Biochemist: The target is a hotdog fold thioesterase from Nosocomiicoccus: MTNLLEAFNIEIIELNKKRAVIEVDITEAMHQPFGIVHGGMNAVLIETAASLGGTENVEEGYAAGVEINVNHIRPVSSGKLTTTAVPVHIGRTTQVWTAEITNDEGKITAVGRMTLTNMK

The starting nanobody is: QVQLQESGGGLVQAGGSLRLSCAASGRTRSTYRTGWFRQAPGKEREFVAAITRFGSKTNYADSVKGRFTISRDNAKNTVYLQMNSLKPEDTAVYYCAASSGFRLDLGASYWGQGTQVTVSS

Computed backbone of the complex, before any changes:
């Protein structure tokens, strides 16, 4: 056991300097008490995708999260979630990424924005 | 769970070349970095090289830069280490390792069983 990607079996589908796509199958561990995916999971997925994509733009080191904003659009309880992150700004010290989460039907379930700082 | 199996080790003369392979199976899509460590007798295991999930970034220990090349074939879920200009100091058990973390040299979640590389002078 190690980190969130492994714990939740988050799969990296696409990853380069301009795009990060991850997928996860929804499990009961992700639910809040009423049986829908906890809103916090949206933040986990968006931060994960943005951090992976941001790190592609750091020569040596990684991109670390500074601020995240998430709007929870549509509840979801089962199936697969796909998170797609793309950059808005890639600077020497700071990056800004936007992301969206879609369900099996391709409908948006959350949107967000992530500010990252480049770390050595 | 990810399983890693190394192959390609052996005995080679100094100056020679070897190509190591690391076949991965299981939940391979959850790993971000895959690469190689080595351990000589009586020494601590040391980082050798790493490559990202889609091959966009590679990292090498200073001791192997310019001589070793890491690559991958995602259709085969296999990572390779091409070792050229081998020196007796490269003699070690080589381990394949994988992690979802950004820094493989800080730790790995999955390890292979190792393959012996011996470079004779």
């Amino acid at each position: 056991m190690t980190n969130l990607l492994e714990a939740f079996n988050i799969e990296i589908i696409e990853l380069n300097k301009k795009r990060a796509v991850i997928e996860v199958d929804i499990t009961e561990a992700m639910h809040q008490p009423f049986g829908i995916v906890h809103g916090g999971m949206n933040a986990v997925l968006i931060e994960t995708a943005a951090s992976l994509g941001g790190t592609e733009n750091v020569e040596e080191g990684y991109a670390a999260g500074v601020e995240i904003n998430v709007n929870h659009i549509r509840p979801v309880s089962s199936g697969k979630l796909t998170t797609t992150a793309v950059p808005v700004h890639i600077g020497r010290t700071t990056q800004v990424w936007t992301a969206e989460i879609t369900n099996d039907e391709g409908k948006i379930t959350a949107v967000g924005r992530m500010t990252l700082t480049n770390m050595k | 769970q990810v399983q890693l199996q190394e192959s390609g080790g052996g005995l080679v003369q100094a100056g020679g070349s070897l190509r190591l392979s690391c076949a991965a199976s299981g939940r391979t899509r959850s790993t971000y970095r895959t690469g190689w460590f080595r351990q000589a007798p009586g020494k601590e295991r040391e980082f050798v090289a790493a490559i990202t999930r889609f091959g966009s970034k590679t990292n090498y220990a200073d001791s192997v830069k310019g001589r070793f090349t890491i690559s991958r074939d995602n259709a085969k879920n296999t990572v390779y280490l091409q070792m050229n200009s081998l020196k007796p100091e490269d003699t070690a058990v080589y381990y394949c390792a994988a992690s979802s973390g950004f820094r493989l040299d800080l730790g790995a979640s999955y390890w292979g069983q190792g393959t012996q590389v011996t470079v004779s002078s």

Structural biologist: All the structures and outcomes here are computed predictions, untested by experiment.

Biochemist: What does Ser99Asp do in the nanobody's CDR3?

Structural biologist: Ser99 only grazes target Glu6. The mutation is predicted to be damaging, so the starting design remains the parent sequence. The model cannot place this candidate reliably, though repulsion between aspartate and Glu6 is a plausible cause.

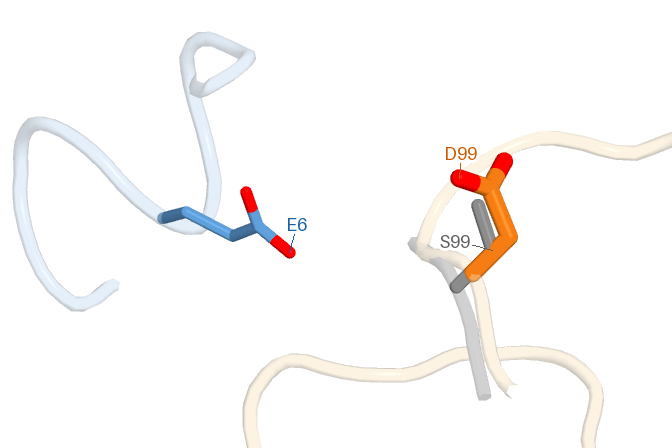
Ser99Asp beside target Glu6, with the old side chain gray, the new one orange and the target blue. Throughout, dashed lines are the polar contacts of just the one model drawn; a bond that most other predictions lack is treated as absent in the text.

Biochemist: What about Arg53Ile with Ser100Gly?

Structural biologist: Arg53 in CDR2 brushes target Ile12, while Ser100 in CDR3 hydrogen-bonds to target Asn3 and Glu6 and rests against Leu5 and Glu6. The modelled interaction gets stronger, and both mutations are kept. Ile53 settles against Ile12, a good hydrophobic match, and Gly100 retains only the backbone hydrogen bond to Glu6. Better packing or a freer backbone may outweigh the lost contacts, but neither mutation is tested alone.

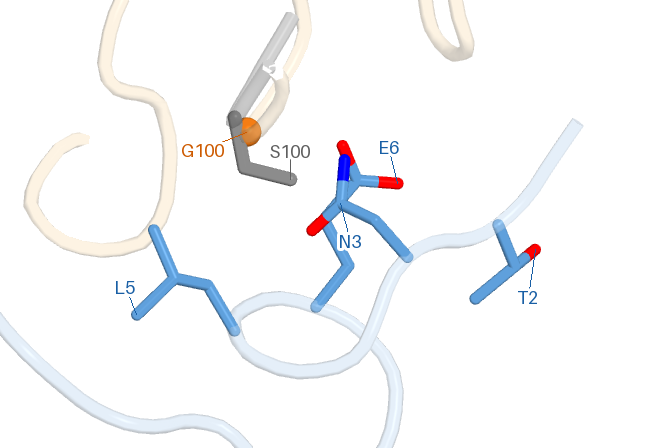
Ser100Gly with target Thr2, Asn3, Leu5 and Glu6.

Biochemist: And Arg29Tyr in CDR1?

Structural biologist: Arg29 lies against target Glu11 and shares a backbone hydrogen bond with Ile12. This candidate scores below the parent sequence. Tyrosine preserves both contacts, so the cost may come from removing a positive charge beside the glutamate.

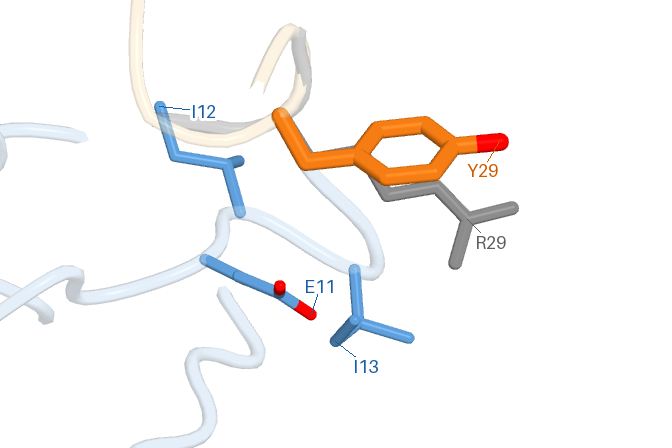
Arg29Tyr with target Glu11, Ile12 and Ile13.

Biochemist: Suppose CDR3 takes Gly100Leu, Gly101His and Ser109Tyr together.

Structural biologist: Gly100 and Ser109 hydrogen-bond to target Glu6, Ser109 also to the backbone of target Met1, and Gly101 skims target Asn3 and Glu6. The candidate is predicted to bind more weakly. Leu100 reaches target Leu5, and His101 finds no lasting partner. Tyr109 lies against target Thr2 and Glu6, trading the serine's bonds for one to the Asn3 backbone. Larger side chains may fit this stretch poorly, though the blame cannot be divided.

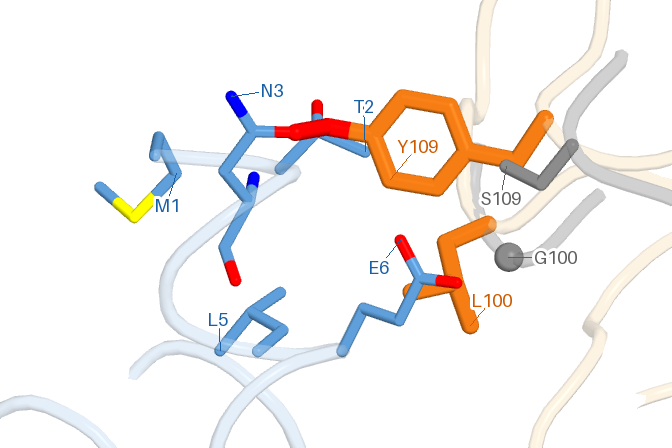
Ser109Tyr and Gly100Leu with target Met1, Thr2, Asn3, Leu5 and Glu6.

Biochemist: How does Tyr32Pro fare?

Structural biologist: Tyr32 in CDR1 covers a hydrophobic patch of target Ile12, Leu15 and Leu52. With proline, the modelled interaction gets weaker. Pro32 touches target Leu5 instead of Leu15, and binder Phe102 loses target Thr55 and Tyr62. The small, rigid ring probably fills the space less well and may distort the loop.

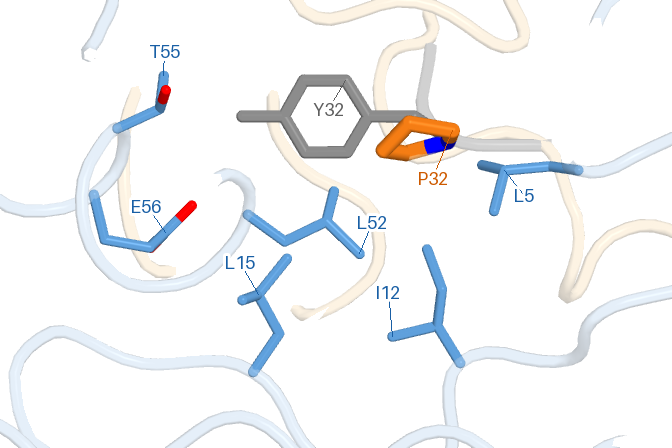
Tyr32Pro among target Leu5, Ile12, Leu15 and Leu52.

Biochemist: What happens with Arg29Asn and Gly100Asp?

Structural biologist: Arg29 contacts target Glu11 and Ile12, and the Gly100 backbone bonds to target Glu6. This pair scores far below the parent sequence. Asn29 keeps the arginine's contacts, but Asp100 sits against target Asn3 and Leu5, and both it and binder Ser109 lose their bonds to Glu6. Each mutation makes the binder more negative near a target glutamate, which may explain the drop.

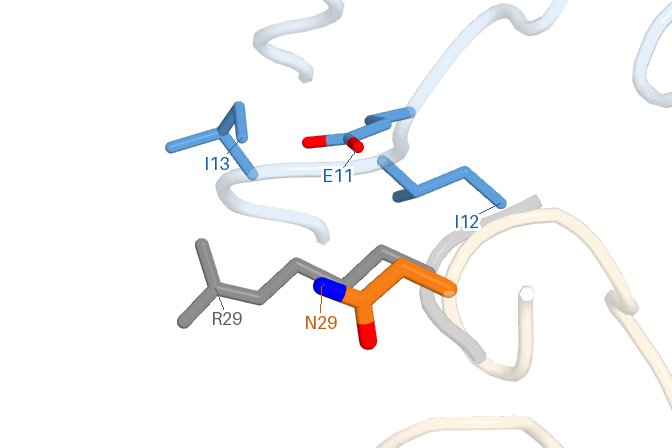
Arg29Asn with target Glu11, Ile12 and Ile13.

Biochemist: And Ser30Glu with Tyr110His?

Structural biologist: Ser30 in CDR1 hydrogen-bonds to the backbone of target Ile10, and Tyr110 in CDR3 leans on target Glu6. By the model, this candidate is far less likely to bind. No dependable arrangement emerges, so I can only suspect the added acid near the target's glutamates, the smaller ring, or both.

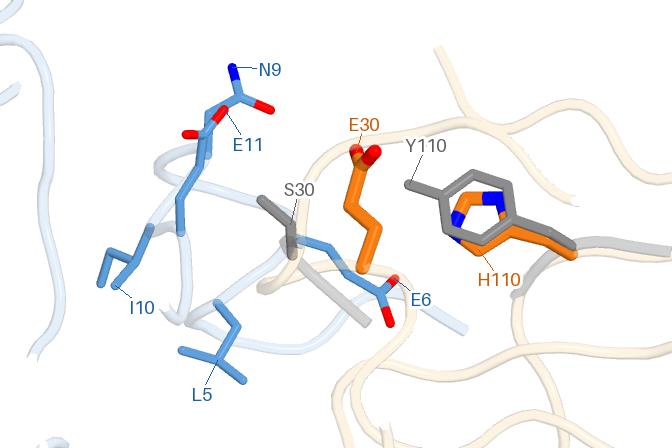
Ser30Glu and Tyr110His overlaid on the parent's pose, near target Glu6, Asn9 and Ile10.

Biochemist: What does Phe102Leu do?

Structural biologist: Phe102 in CDR3 spans target Ser51, Leu52 and Thr55 on a helix and Tyr62 on a strand. The mutation is predicted to be tolerated, with no clear change, so the parent sequence stays. Leu102 touches only Tyr62, suggesting that the ring's helix contacts are dispensable here.

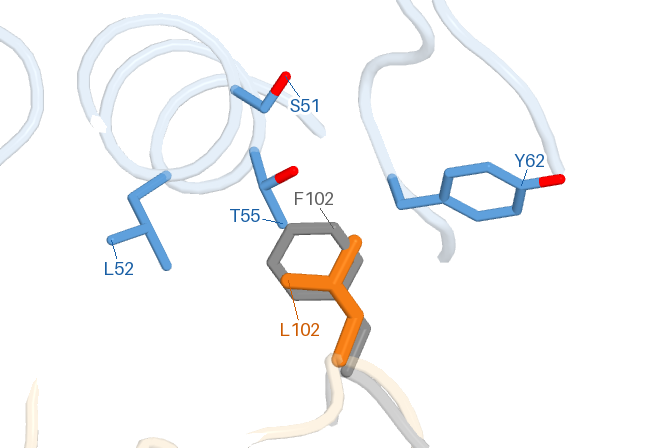
Phe102Leu with target Ser51, Leu52, Thr55 and Tyr62.

Biochemist: How about Phe54Ala, Ser56Leu and Ala108Asp?

Structural biologist: In CDR2, Phe54 lies along the target strand at Ile13, Glu14 and Leu15, and Ser56 hydrogen-bonds to target Glu56. Ala108 in CDR3 just reaches target Met1. The combination is predicted to be damaging. Ala54 keeps only Leu15, Leu56 trades its bond for contact with target Asn16, and Asp108 grazes target Asn3. Binder Ser109 also loses its bond to target Glu6. These losses probably outweigh the contacts gained elsewhere.

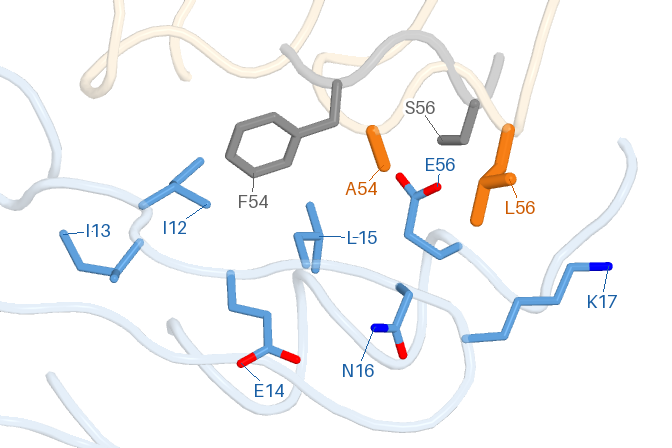
Phe54Ala and Ser56Leu with target Ile13, Glu14, Leu15, Asn16 and Glu56.

Biochemist: What of Ser30Arg, Phe54Trp and Gly100Ile?

Structural biologist: Ser30 bonds to target Ile10, Phe54 covers target Ile13 through Leu15, and Gly100 bonds to target Glu6. The modelled interaction gets much weaker, with no trustworthy placement of the binder. All three residues grow, so crowding is possible, but no single culprit can be identified.

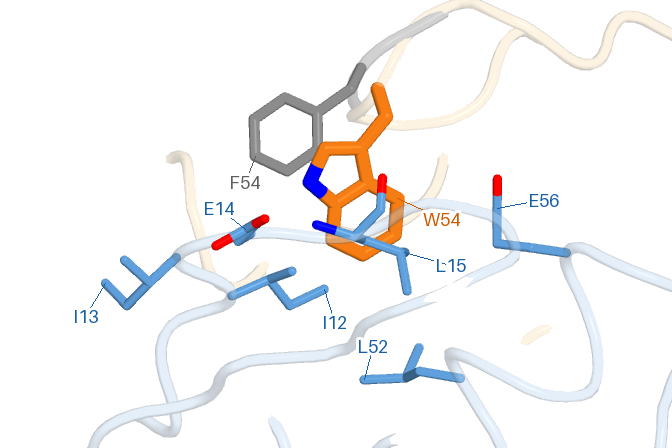
Phe54Trp overlaid on the parent's pose, near target Ile12 through Leu15.

Biochemist: And Arg29His with Phe102Val?

Structural biologist: Arg29 meets target Glu11 and Ile12, while Phe102 bridges the target helix and Tyr62. This candidate is predicted to bind far more weakly. His29 retains the contacts but is probably mostly uncharged, and Val102 has no stable contact. Since leucine is tolerated there, valine may be too short to reach Tyr62, although either mutation could be responsible.

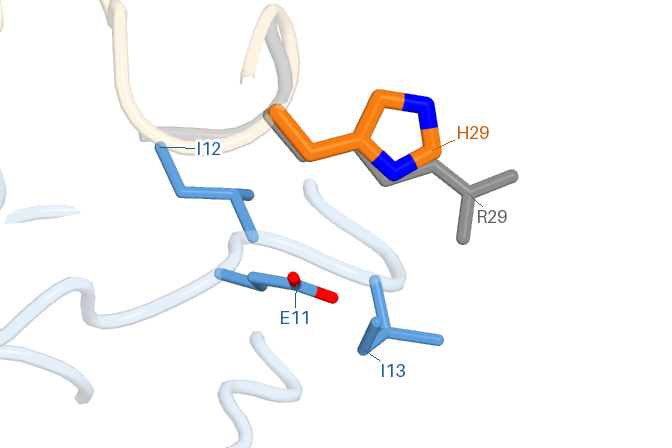
Arg29His with target Glu11, Ile12 and Ile13.

Biochemist: What does Ser30Thr give?

Structural biologist: Ser30 makes that hydrogen bond to the backbone of target Ile10. Threonine is predicted to be advantageous and enters the parent sequence. It nestles against target Asn9, and the Ile10 bond no longer appears. Its extra methyl group may provide packing worth more than that bond, without adding charge or much bulk.

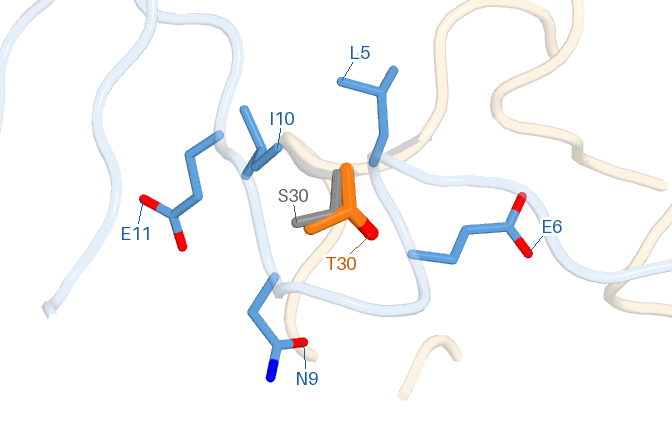
Ser30Thr with target Glu6, Asn9 and Ile10.

Biochemist: How do Arg33Leu and Thr52Ser fare?

Structural biologist: Neither Arg33 in CDR1 nor Thr52 in CDR2 consistently touches the target. The candidate scores above the parent sequence and replaces it. Leu33 still has no steady partner, and Ser52 only brushes target Glu56. Elsewhere, binder Tyr32 gains target Thr55, and binder Lys57 bonds to the backbone of target Gly61. The mutated residues' own contacts explain little, so the loops may be settling differently.

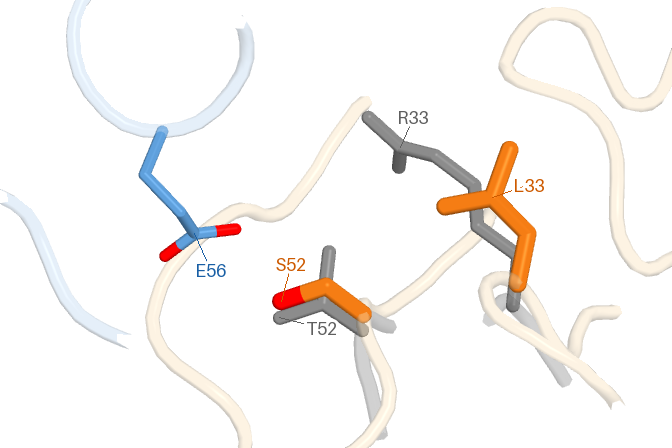
Thr52Ser and Arg33Leu with target Glu56.

Biochemist: What about Ser56Gly, Phe102Leu and Asp105Glu?

Structural biologist: Ser56 bonds to target Glu56, Phe102 touches the target helix and Tyr62, and Asp105 in CDR3 has no regular contact. This candidate is predicted to bind more tightly, and all three mutations carry forward. Gly56 skims target Lys17 and Glu56, Leu102 keeps Tyr62, and Glu105 remains unengaged. Binder Ser52 now bonds to Glu56, while binder Tyr32 and Lys57 press against target Glu56 and Thr55, respectively. Phe102Leu alone is neutral in an earlier parent, so the combination may be what lets these neighbours approach the helix.

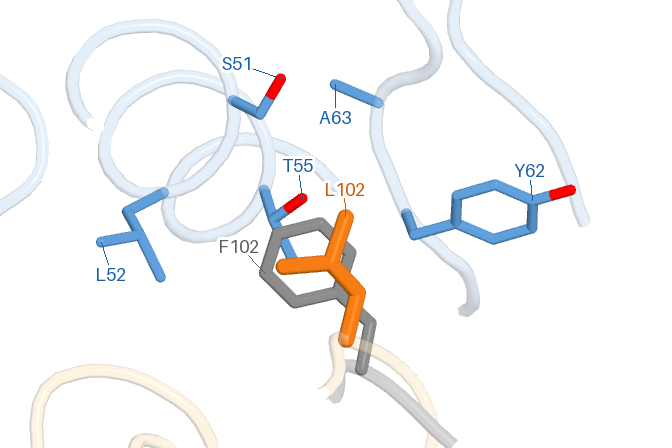
Phe102Leu with target Ser51, Leu52, Thr55, Tyr62 and Ala63.

Biochemist: And Lys57Arg with Leu102Phe?

Structural biologist: Lys57 in CDR2 hydrogen-bonds to the target backbone at Thr55, Val58 and Gly61 and lies against Thr55 and Glu56. Leu102 touches target Tyr62. By the model, the pair makes binding less likely. Arg57 reproduces the lysine's contacts and Phe102 regains the helix, but binder Tyr32 loses its packing against Glu56, and Ser52 its hydrogen bond. A salt bridge from the nanobody's framework Lys65 to target Glu60 also disappears. The larger residues may be displacing their neighbours.

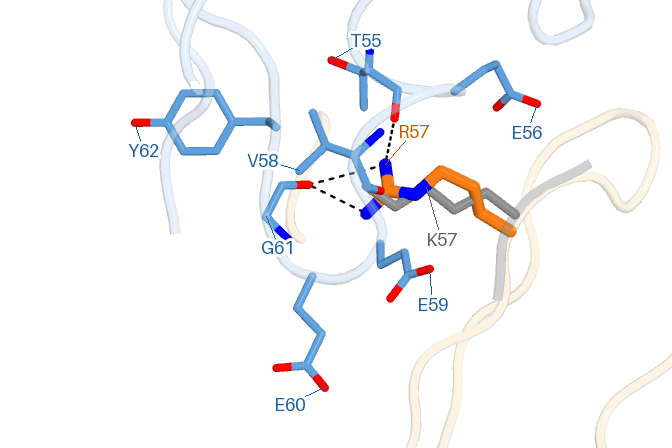
Lys57Arg with target Thr55, Glu56, Val58, Glu60 and Gly61.

Biochemist: What does Arg103Asn do?

Structural biologist: Arg103 in CDR3 rests on target Tyr62. The candidate scores about level with the parent sequence, which is retained. Asn103 hardly reaches Tyr62, but binder Leu102 picks up target Leu52, perhaps compensating.

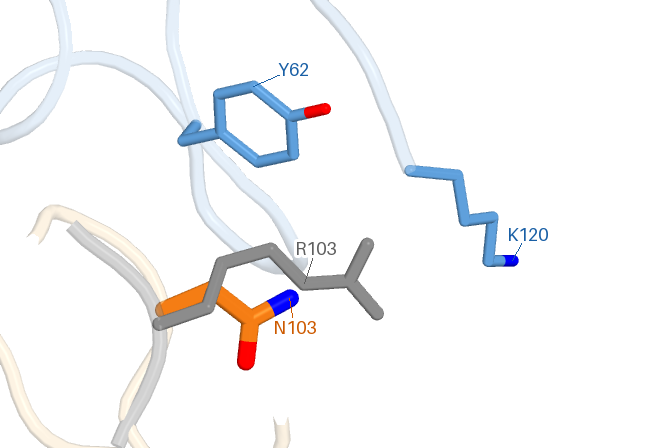
Arg103Asn with target Tyr62 and Lys120.

Biochemist: Which sequence is best overall?

Structural biologist: The one carrying Ser30Thr, Arg33Leu, Thr52Ser, Arg53Ile, Ser56Gly, Ser100Gly, Phe102Leu and Asp105Glu. It has a confidently predicted interface and scores far above the starting design: QVQLQESGGGLVQAGGSLRLSCAASGRTRTTYLTGWFRQAPGKEREFVAAISIFGGKTNYADSVKGRFTISRDNAKNTVYLQMNSLKPEDTAVYYCAASGGLRLELGASYWGQGTQVTVSS

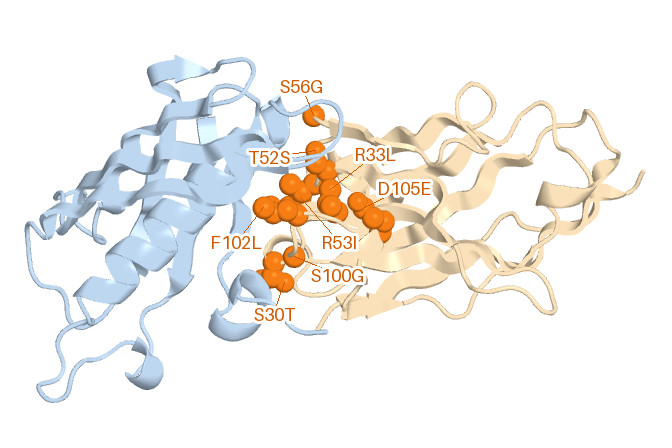
The whole final complex, with the target pale blue, the binder pale orange and the mutated side chains as orange spheres.

Biochemist: So what does this target want from a binder?

Structural biologist: The predictions favor hydrophobic cover for the target strand from Ile12 to Leu15, supplied by binder Tyr32, Ile53 and Phe54, with positive residues on either side. Binder Arg27 and Arg29 flank target Glu11, Lys65 pairs with target Glu60, and Lys57 bonds to the target backbone at the end of the helix.

They also favor small, neutral binder residues where the surfaces meet: threonine at 30, serine at 52 and 109 to bond with target Glu56 and Glu6, and glycine at 56 and 100. Of those, only threonine is tested alone. Binder position 102 appears to need a hydrophobic side chain long enough to reach target Tyr62, and leucine suffices.

The model argues against acidic residues near target Glu6, replacing binder Arg29, proline at 32, and bulk at 30 or 100, though much of that evidence comes from combined mutations. Added contacts at one position are no guarantee of a better prediction, especially when neighbours lose theirs.